Antibody Fv design against a polyketide cyclase

The target was a polyketide cyclase from Mycobacteriaceae, and the sequence used may represent one domain of the protein.

Target sequence: MSNKLRSVEGSSPCSAPAETVWAVWTDPSAWPGEVIEMGSVNGDFAVGSRVGVKVKGGVKTYSTLTRVERPSIWTSVTKFPGLTLTYEHTIEPHEAGTLLTERVIMGGAFAGVAHLALRRNLRETFTAVTGYIGQLAESRLPR

Starting antibody Fv: VH: QVQLQQPGSELVRPGASVKLSCKASGYDLTNKLVHWVKQRPGQGLEWIGNIYSPLNNANYNEKFKRKATLTVDTSSNTAYMELSSLTSEDSAVYFCTVGALDYWGQGTSVTVSS VL: DVVMTQTPLSLPVSLGDQASISCRSSQSLLASNGVSYLHWYLQKPGQSPKLLIYKVSERLSGVPDRFSGSGSGTDFTLKISRVEAEDLGVYFCSQHKGKYVTFGGGTKLEIK

Predicted starting complex, target first:
């Protein structure tokens, strides 16, 4: 039986350059404010470190960094029995600025149920969070 | 070009409230942070807070948390700040600003007088 | 909160003098990308603040090269090599690294 991969994503553009977006998105201590209640990392923002986040109105989640490639992508993984959540965070050129995308890829026996149950909320959350992170980045440097 | 239009002045009585406007043109406030800054005559700048629309999620300097209420109406592309329970300490110029605080309105001078 | 402390509060000069304004932060403004998010503004009477220098040392387009910024970590300096009448006003530093923007108290550049 082949693995079925289910994904959901949200994206937001901003006018900040990729390195400014990177600095904000890889510094969880900068996240709390209008959209995010809590951000944490247990050491350097590097492969193997654990990142915590609580979006306002949501639950606190933790994931382990698996890829950190400045300034374009970082990924993390959360594993539950029967469900693996792989989070991808990408920064790409877009018009005169950048496009931030958060995507989760769901694997395991419960991936289909999790996708059906969560896809709308995750799409909305990822769109709000990427928009917010982009605005934090825009607030740090002109244009 | 980015313009943030604010009324020049407001005269209000102690104890009242006032709602200050900041209308943007050349800049869409949808999904943007809008900041507000206070400056009393001859004094420095105090950051009041900001708001991320359309969620109406605001973040306040603790000093202003019970004084100011921030909103944005994206349909009119206008940000608002309401100041409540006005006292003479609230007499100041109030600026809205966006981006990296590189685009500023000209400020509204609020005078609290009996 | 990140506290910004400017000195001096008032800086009287003659036209043509060099001026030097100090700004100190209670915490490092250095981000993981090697950038310090420290900006300088000039406010002339009756006007809104105008951005002059961003990222410690980068002049905004149209800002004369007699303005220079320097510093790192917690200590920053704005210098004006030859003060002109149009440079008079109040200078503010600001930090944009934390979750709140905070300003220094200002330095009034004025004629002796």
């Amino acid at each position: 039986m082949s693995n079925k991969l289910r994904s959901v994503e949200g994206s937001s553009p901003c006018s900040a350059p990729a390195e400014t977006v990177w600095a904000v998105w890889t510094d969880p201590s900068a996240w709390p404010g209008e959209v995010i209640e809590m951000g944490s990392v247990n050491g350097d923002f590097a492969v193997g470190s654990r990142v915590g986040v609580k979006v306002k109105g949501g639950v606190k989640t933790y994931s382990t960094l698996t890829r950190v490639e400045r300034p374009s992508i970082w990924t993390s993984v959360t594993k539950f029995p029967g469900l693996t959540l792989t989070y991808e965070h990408t920064i790409e050129p877009h018009e005169a600025g950048t496009l931030l995308t958060e995507r989760v890829i769901m694997g395991g026996a419960f991936a289909g149920v999790a996708h059906l149950a969560l896809r709308r909320n995750l799409r909305e959350t990822f769109t709000a969070v990427t928009g917010y992170i982009g605005q934090l980045a825009e607030s740090r440097l002109p244009r | 070009q980015v313009q943030l239009q604010q009324p020049g002045s407001e005269l209000v009585r102690p104890g009242a409230s006032v709602k200050l406007s900041c209308k943007a043109s050349g800049y869409d406030l949808t999904n943007k942070l809008v900041h507000w800054v206070k400056q009393r005559p001859g004094q420095g700048l105090e950051w009041i807070g900001n708001i991320y629309s359309p969620l109406n999620n605001a973040n306040y300097n603790e000093k202003f948390k019970r004084k100011a209420t921030l909103t944005v109406d994206t349909s009119s592309n206008t940000a608002y700040m309401e100041l409540s329970s006005l006292t003479s300490e609230d007499s100041a110029v109030y600026f809205c600003t966006v981006g990296a605080l590189d685009y500023w309105g000209q400020g509204t001078s609020v005078t609290v007088s009996s | 909160d990140v506290v910004m402390t400017q000195t001096p509060l008032s800086l009287p000069v003659s036209l043509g003098d060099q001026a030097s304004i100090s700004c100190r932060s209670s915490q490092s403004l250095l981000a993981s990308n090697g950038v310090s998010y420290l900006h300088w503004y000039l406010q002339k009477p009756g006007q809104s603040p105008k951005l002059l220098i961003y990222k410690v040392s980068e002049r905004l387009s149209g800002v004369p090269d007699r303005f220079s910024g320097s510093g790192s970590g917690t200590d920053f300096t704005l210098k004006i090599s030859r003060v002109e009448a149009e440079d008079l006003g109040v200078y503010f530093c600001s930090q944009h690294k934390g979750k709140y923007v905070t300003f220094g108290g200002g330095t009034k550049l004025e004629i002796k």

The site centred on the target's last helix, which carries Tyr132, Gln135 and Arg140, and on the tail that follows, Leu141 to Arg143. It also took in the loop around Glu34 and the helix bearing Ala23.

Antibody residues are marked HC (heavy chain) or LC (light chain) and numbered sequentially along each chain; unmarked residues are the target's. All structures and binding effects here were computed, and however plausible, none was measured. Each variant was built on, and compared with, the reference, meaning the best design up to that point.

Variant 1. The swap was HC Gly99 to Arg, in CDR-H3, where the glycine had only grazed Glu138 and Ser139. Predicted binding was essentially unchanged, and the starting design remained the reference. The arginine hydrogen-bonded to the backbone of Pro142, and HC Asp102 gained a salt bridge with Arg143. However, the new positive charge also lay near Arg143, and repulsion may have cancelled those gains.

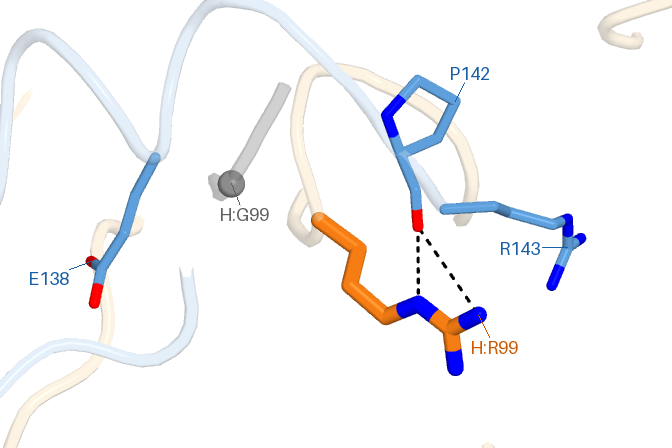
HC Gly99 to Arg beside Glu138, Pro142 and Arg143, with the old residue in gray, the new one in orange and the target's residues in blue. Each close-up shows one of several predicted models, with close polar atoms joined by dashes; the description keeps to bonds found in a majority of the models.

Variant 2. HC Asp102 to Val, in CDR-H3, was paired with LC Lys55 to Phe, in CDR-L2. The aspartate had rested against Pro142 and the lysine against Leu141. By the model, this variant was far less likely to bind, and it was dropped. No reliable pose emerged, so there were no new contacts to interpret. Both swaps replaced a charge with a hydrophobic group beside the target's tail, but neither could be blamed individually.

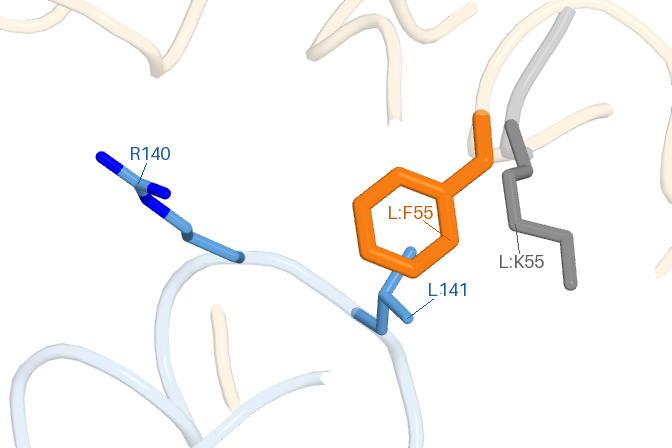
LC Lys55 to Phe, overlaid on the reference pose, near Arg140 and Leu141.

Variant 3. Two swaps were combined, HC Asp102 to Trp and LC Ser32 to Ala. The aspartate had lain against Pro142, while the CDR-L1 serine had brushed Ala23, Thr26 and Arg70. The pair was expected to hurt binding badly and was discarded. The model could not place the antibody with confidence. A bulky, uncharged indole may have suited the tail poorly, although the serine swap was not tested separately.

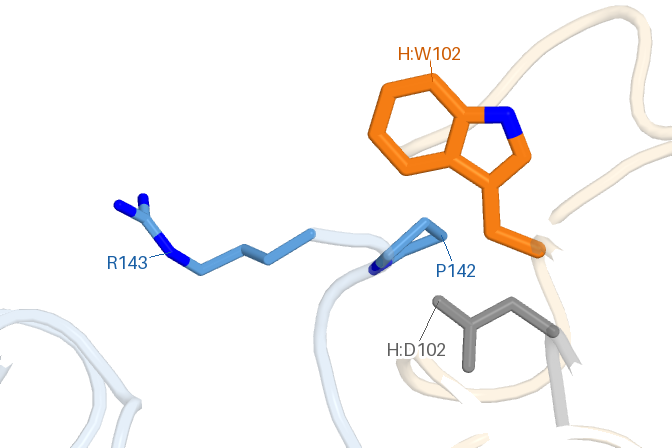
HC Asp102 to Trp, shown with Pro142 and Arg143.

Variant 4. HC Gly99 to Gln came with LC Tyr37 to Trp. The glycine had been at the fringe of Glu138 and Ser139, and the CDR-L1 tyrosine had packed against Arg140 and Leu141. These swaps were predicted to destabilize the complex, so the reference stood. The tryptophan kept both contacts, reached Ala23 and hydrogen-bonded to Asp27, whereas the glutamine made only glancing contact. Elsewhere, LC His96 lost its hydrogen bond to the Ser139 backbone, though HC Ala100 gained one. The larger side chains may have unsettled the fit at the helix end.

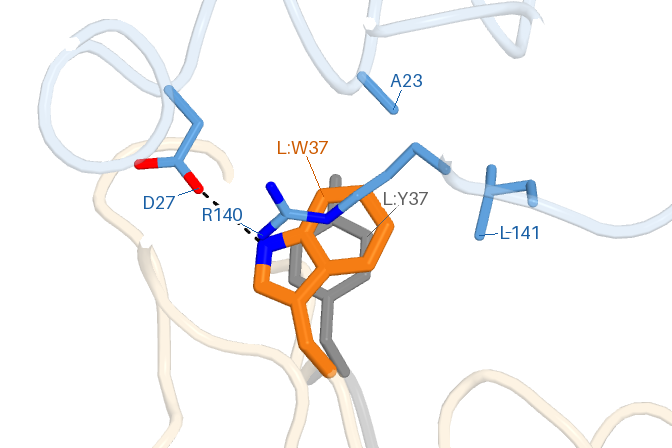
LC Tyr37 to Trp among Ala23, Asp27, Arg140 and Leu141, with the earlier binder overlaid on the new pose.

Variant 5. Both third CDRs were changed, by HC Ala100 to Tyr and LC His96 to Phe. The alanine had made a backbone hydrogen bond with Glu138 and nestled against Ser139, Leu141 and Pro142. The histidine had hydrogen-bonded to the Ser139 backbone, packed on Arg140 and bonded to it through its own main chain. A much weaker binder was expected, and neither swap was kept. There was no dependable pose, but chemistry suggested two causes: tyrosine may have been too large for the alanine's space, and a phenylalanine side chain cannot donate the histidine's hydrogen bond.

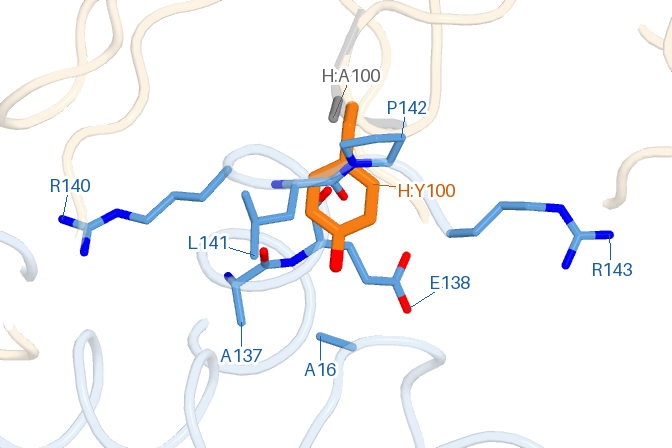
HC Ala100 to Tyr, overlaid on the reference pose, with neighbours including Glu138, Leu141, Pro142 and Arg143.

Variant 6. The single swap was LC Lys99 to Gln, in CDR-L3, where the lysine had scarcely reached Pro32. The model rated this variant more likely to bind, and it became the reference. The glutamine packed against Gly33, Tyr132 and Leu136 and hydrogen-bonded to the Tyr132 backbone, while LC Tyr100 also settled against Gly33. A neutral amide probably suited this partly hydrophobic spot because it could hydrogen-bond without burying a charge.

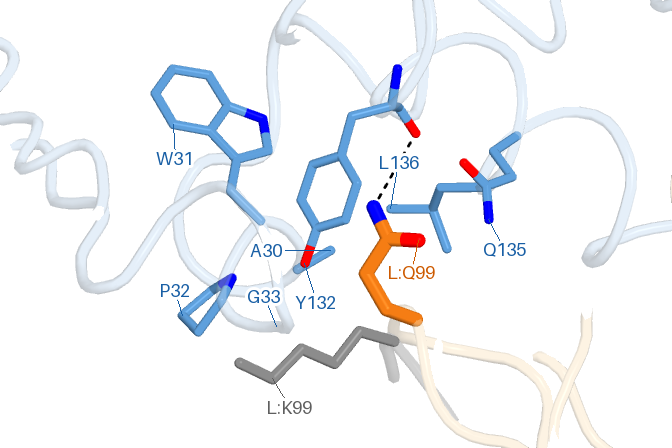
LC Lys99 to Gln near Pro32, Gly33, Tyr132 and Leu136, with the earlier binder overlaid on the new pose.

Variant 7. HC Tyr52 to Glu was made together with LC Tyr37 to Phe. In the new reference, the first tyrosine, in CDR-H2, had hydrogen-bonded to the Pro13 backbone and leaned on Gln135; the second had lain against Arg140 and Leu141. The combination was predicted to destabilize the complex severely and was set aside. The phenylalanine preserved its packing and added Ala23. The glutamate still met Gln135, but lost the Pro13 bond and brought a negative charge close to Glu138. That made it the likelier culprit, although the pairing left this unproven.

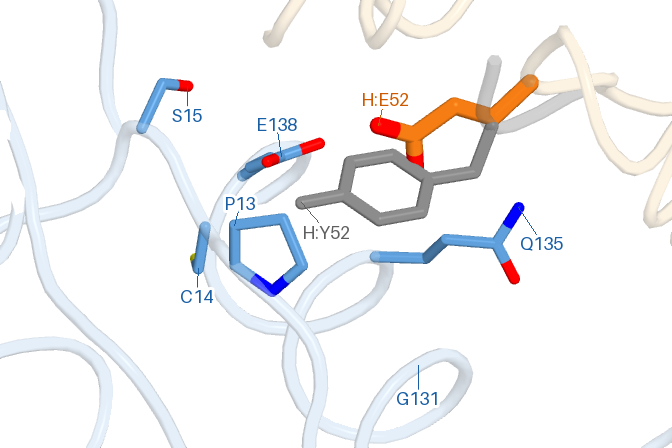
HC Tyr52 to Glu, with Pro13, Gln135 and Glu138 among the residues drawn.

Variant 8. HC Asn57 to Asp altered a CDR-H2 residue that had lightly touched Ala128, Gly131, Tyr132 and Gln135. This swap was expected to hurt binding and was not retained. The pose shifted, with the aspartate lying against Glu34 and forming a salt bridge with Lys56. Meanwhile, HC Lys65 lost its salt bridge with Glu34, and HC Tyr52 lost its bond to Pro13. The new ion pair apparently did not repay the rearrangement.

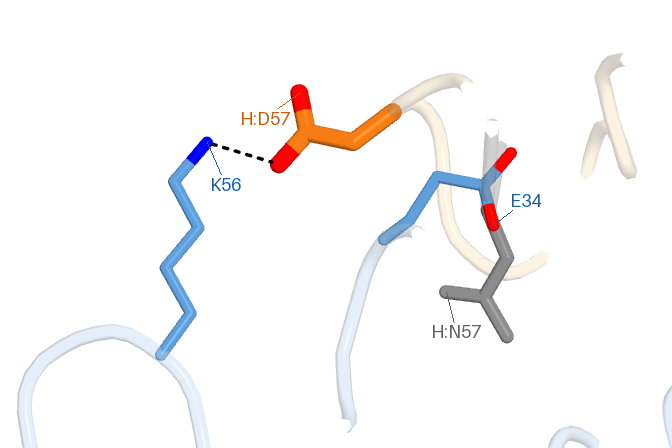
HC Asn57 to Asp beside Glu34 and Lys56, with the earlier binder overlaid on the new pose.

Variant 9. HC Leu55 to Gln, in CDR-H2, accompanied LC Asn33 to Asp, in CDR-L1. The leucine had packed against Thr127, and the asparagine had only skimmed Ala23. The result was expected to be a stronger binder, and both swaps entered the reference. The glutamine hydrogen-bonded to Ser12 and the aspartate sat more closely against Ala23, although LC His96 stopped packing on Arg140. An amide plausibly suited the serine-rich edge of the site, but the credit could not be divided.

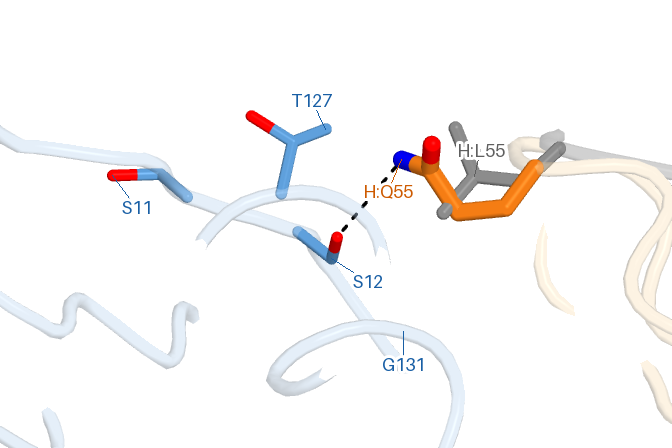
HC Leu55 to Gln, shown with Ser11, Ser12, Thr127 and Gly131.

Variant 10. The swaps were HC Lys32 to Arg, in CDR-H1, and HC Asp102 to Ser. The lysine had touched Ser15, while the aspartate had packed on Pro142 and hydrogen-bonded to the Arg143 backbone. Binding became far less likely, by the model, and the reference was unchanged. The arginine added a hydrogen bond to Ser15; the serine stayed against Pro142 but lost the Arg143 bond. As in variants 2 and 3, removing the acid at HC position 102 may have been costly, though a second swap was present each time.

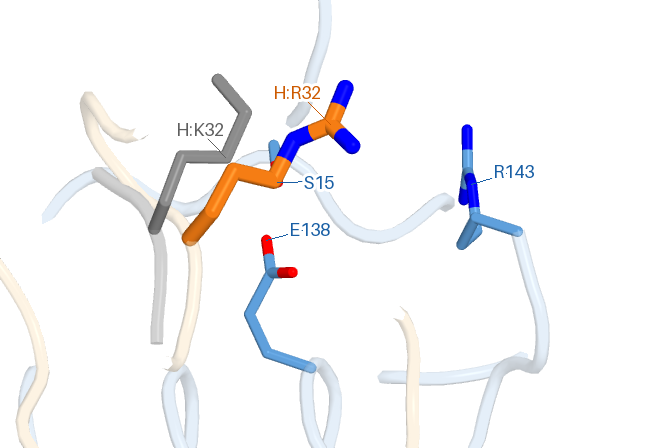
HC Lys32 to Arg near Ser15, Glu138 and Arg143.

Variant 11. HC Asn57 to Asp returned, now with HC Gly99 to Leu. In this reference the asparagine had hydrogen-bonded to the Ala128 backbone, and the glycine had remained marginal to Glu138 and Ser139. The model predicted a large destabilization of the complex, and both swaps were dropped. The aspartate merely brushed Gln135, the leucine hardly reached Pro142, and HC Asn59 lost its bond to the Glu34 backbone. Unlike asparagine, aspartate cannot donate a side-chain hydrogen bond to a carbonyl, which may explain part of the loss.

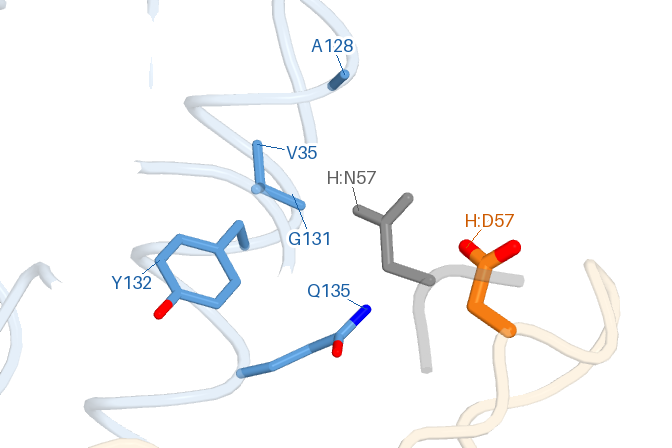
HC Asn57 to Asp with Val35, Ala128, Gly131, Tyr132 and Gln135.

Variant 12. LC Ser32 to Gly removed a side chain from a residue that by now had hydrogen-bonded to the Thr26 backbone and packed against Asp27. The swap was expected neither to help nor to hurt appreciably, so the serine stayed. The glycine bonded to Asp27 through its backbone, perhaps trading one modest polar contact for another.

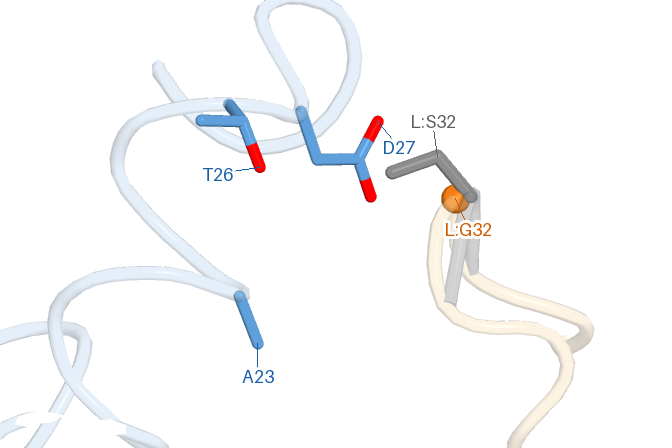
LC Ser32 to Gly alongside Ala23, Thr26 and Asp27.

Variant 13. HC Asp102 to Glu was joined by LC Leu60 to Phe, in CDR-L2. The aspartate had contacted Pro142 and the Arg143 backbone, while the leucine had no consistent target contact in this reference. Together they were predicted to stabilize the complex, and the variant became the reference. The glutamate preserved the charge and both contacts, and the phenylalanine packed against Pro142. Farther away, HC Asn57, HC Ala58 and HC Asn59 engaged Tyr132. Aromatic rings pack well on proline, which offered a plausible reason, but neither swap was tested alone.

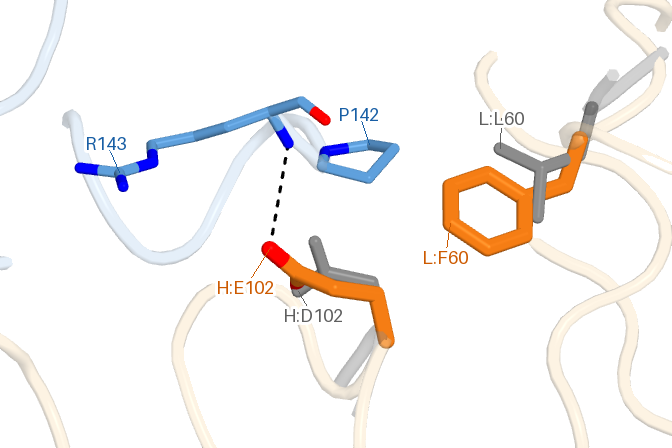
HC Asp102 to Glu and LC Leu60 to Phe, with Pro142 and Arg143.

Variant 14. HC Asn57 to Val replaced a residue that had come to rest against Tyr132. The variant was expected to be a weaker binder and was not adopted. The valine only grazed Val35 and Gln135. HC Ala58 and HC Asn59 lost their Tyr132 contacts, and HC Tyr60 lost its backbone bond to Glu34. Since aspartate had also fared worse, this loop seemed to prefer a neutral, polar amide here.

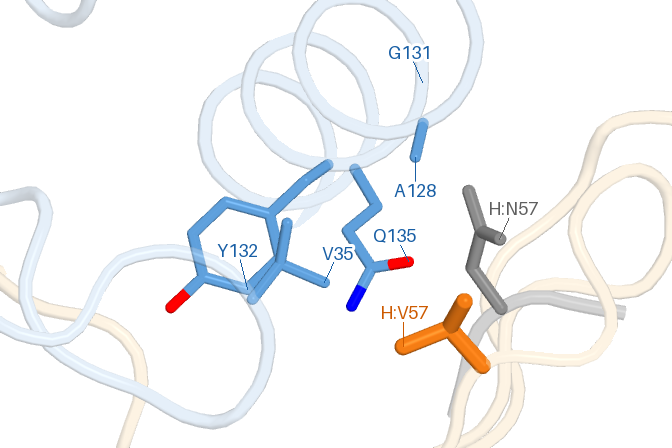
HC Asn57 to Val, with Val35, Tyr132 and Gln135 among its neighbours.

The best design overall was variant 13, which carried HC Gln55, HC Glu102, LC Asp33, LC Phe60 and LC Gln99. By the model, it was far more likely to bind than the starting design, and its interface was predicted with confidence.

Final antibody Fv: VH: QVQLQQPGSELVRPGASVKLSCKASGYDLTNKLVHWVKQRPGQGLEWIGNIYSPQNNANYNEKFKRKATLTVDTSSNTAYMELSSLTSEDSAVYFCTVGALEYWGQGTSVTVSS VL: DVVMTQTPLSLPVSLGDQASISCRSSQSLLASDGVSYLHWYLQKPGQSPKLLIYKVSERFSGVPDRFSGSGSGTDFTLKISRVEAEDLGVYFCSQHKGQYVTFGGGTKLEIK

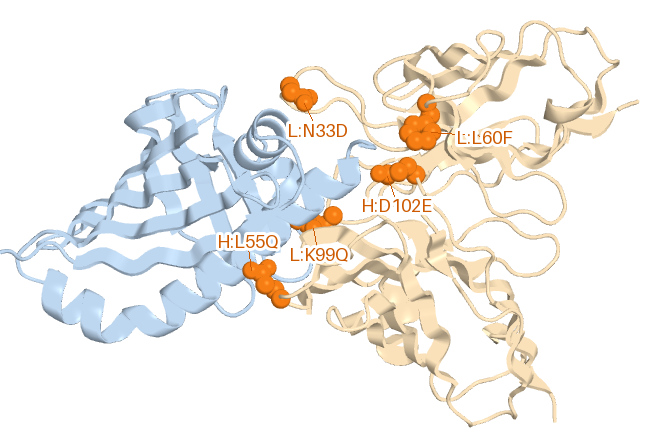
The whole final complex, with the target in pale blue, the binder in pale orange and the side chains that differ from the start as orange spheres.

At the helix end and tail, the predictions favored an acid at HC position 102, beside Pro142 and Arg143, and aromatic packing on Pro142 from LC Tyr54 and LC Phe60. The best design also kept a small HC Ala100, had LC Tyr37 and LC Lys55 against Leu141, and used LC His39 and LC His96 to bond to the backbone of Arg140 and Ser139.

Around Tyr132, they favored neutral amides at LC position 99 and HC position 57, the two preferences supported by single swaps. Nearby, HC Tyr52 bridged Pro13 and Glu138, and HC Lys65 paired with Glu34. HC Gln55 and LC Asp33 were favored as a pair, whereas LC position 32 tolerated glycine.

The predictions argued against Asp or Val at HC position 57. With less certainty, because the swaps came in pairs, they also argued against an acid facing Glu138, loss of the acid at HC position 102, and bulk at HC position 100 combined with loss of LC His96. Enlarging HC Gly99 brought no predicted gain in any variant.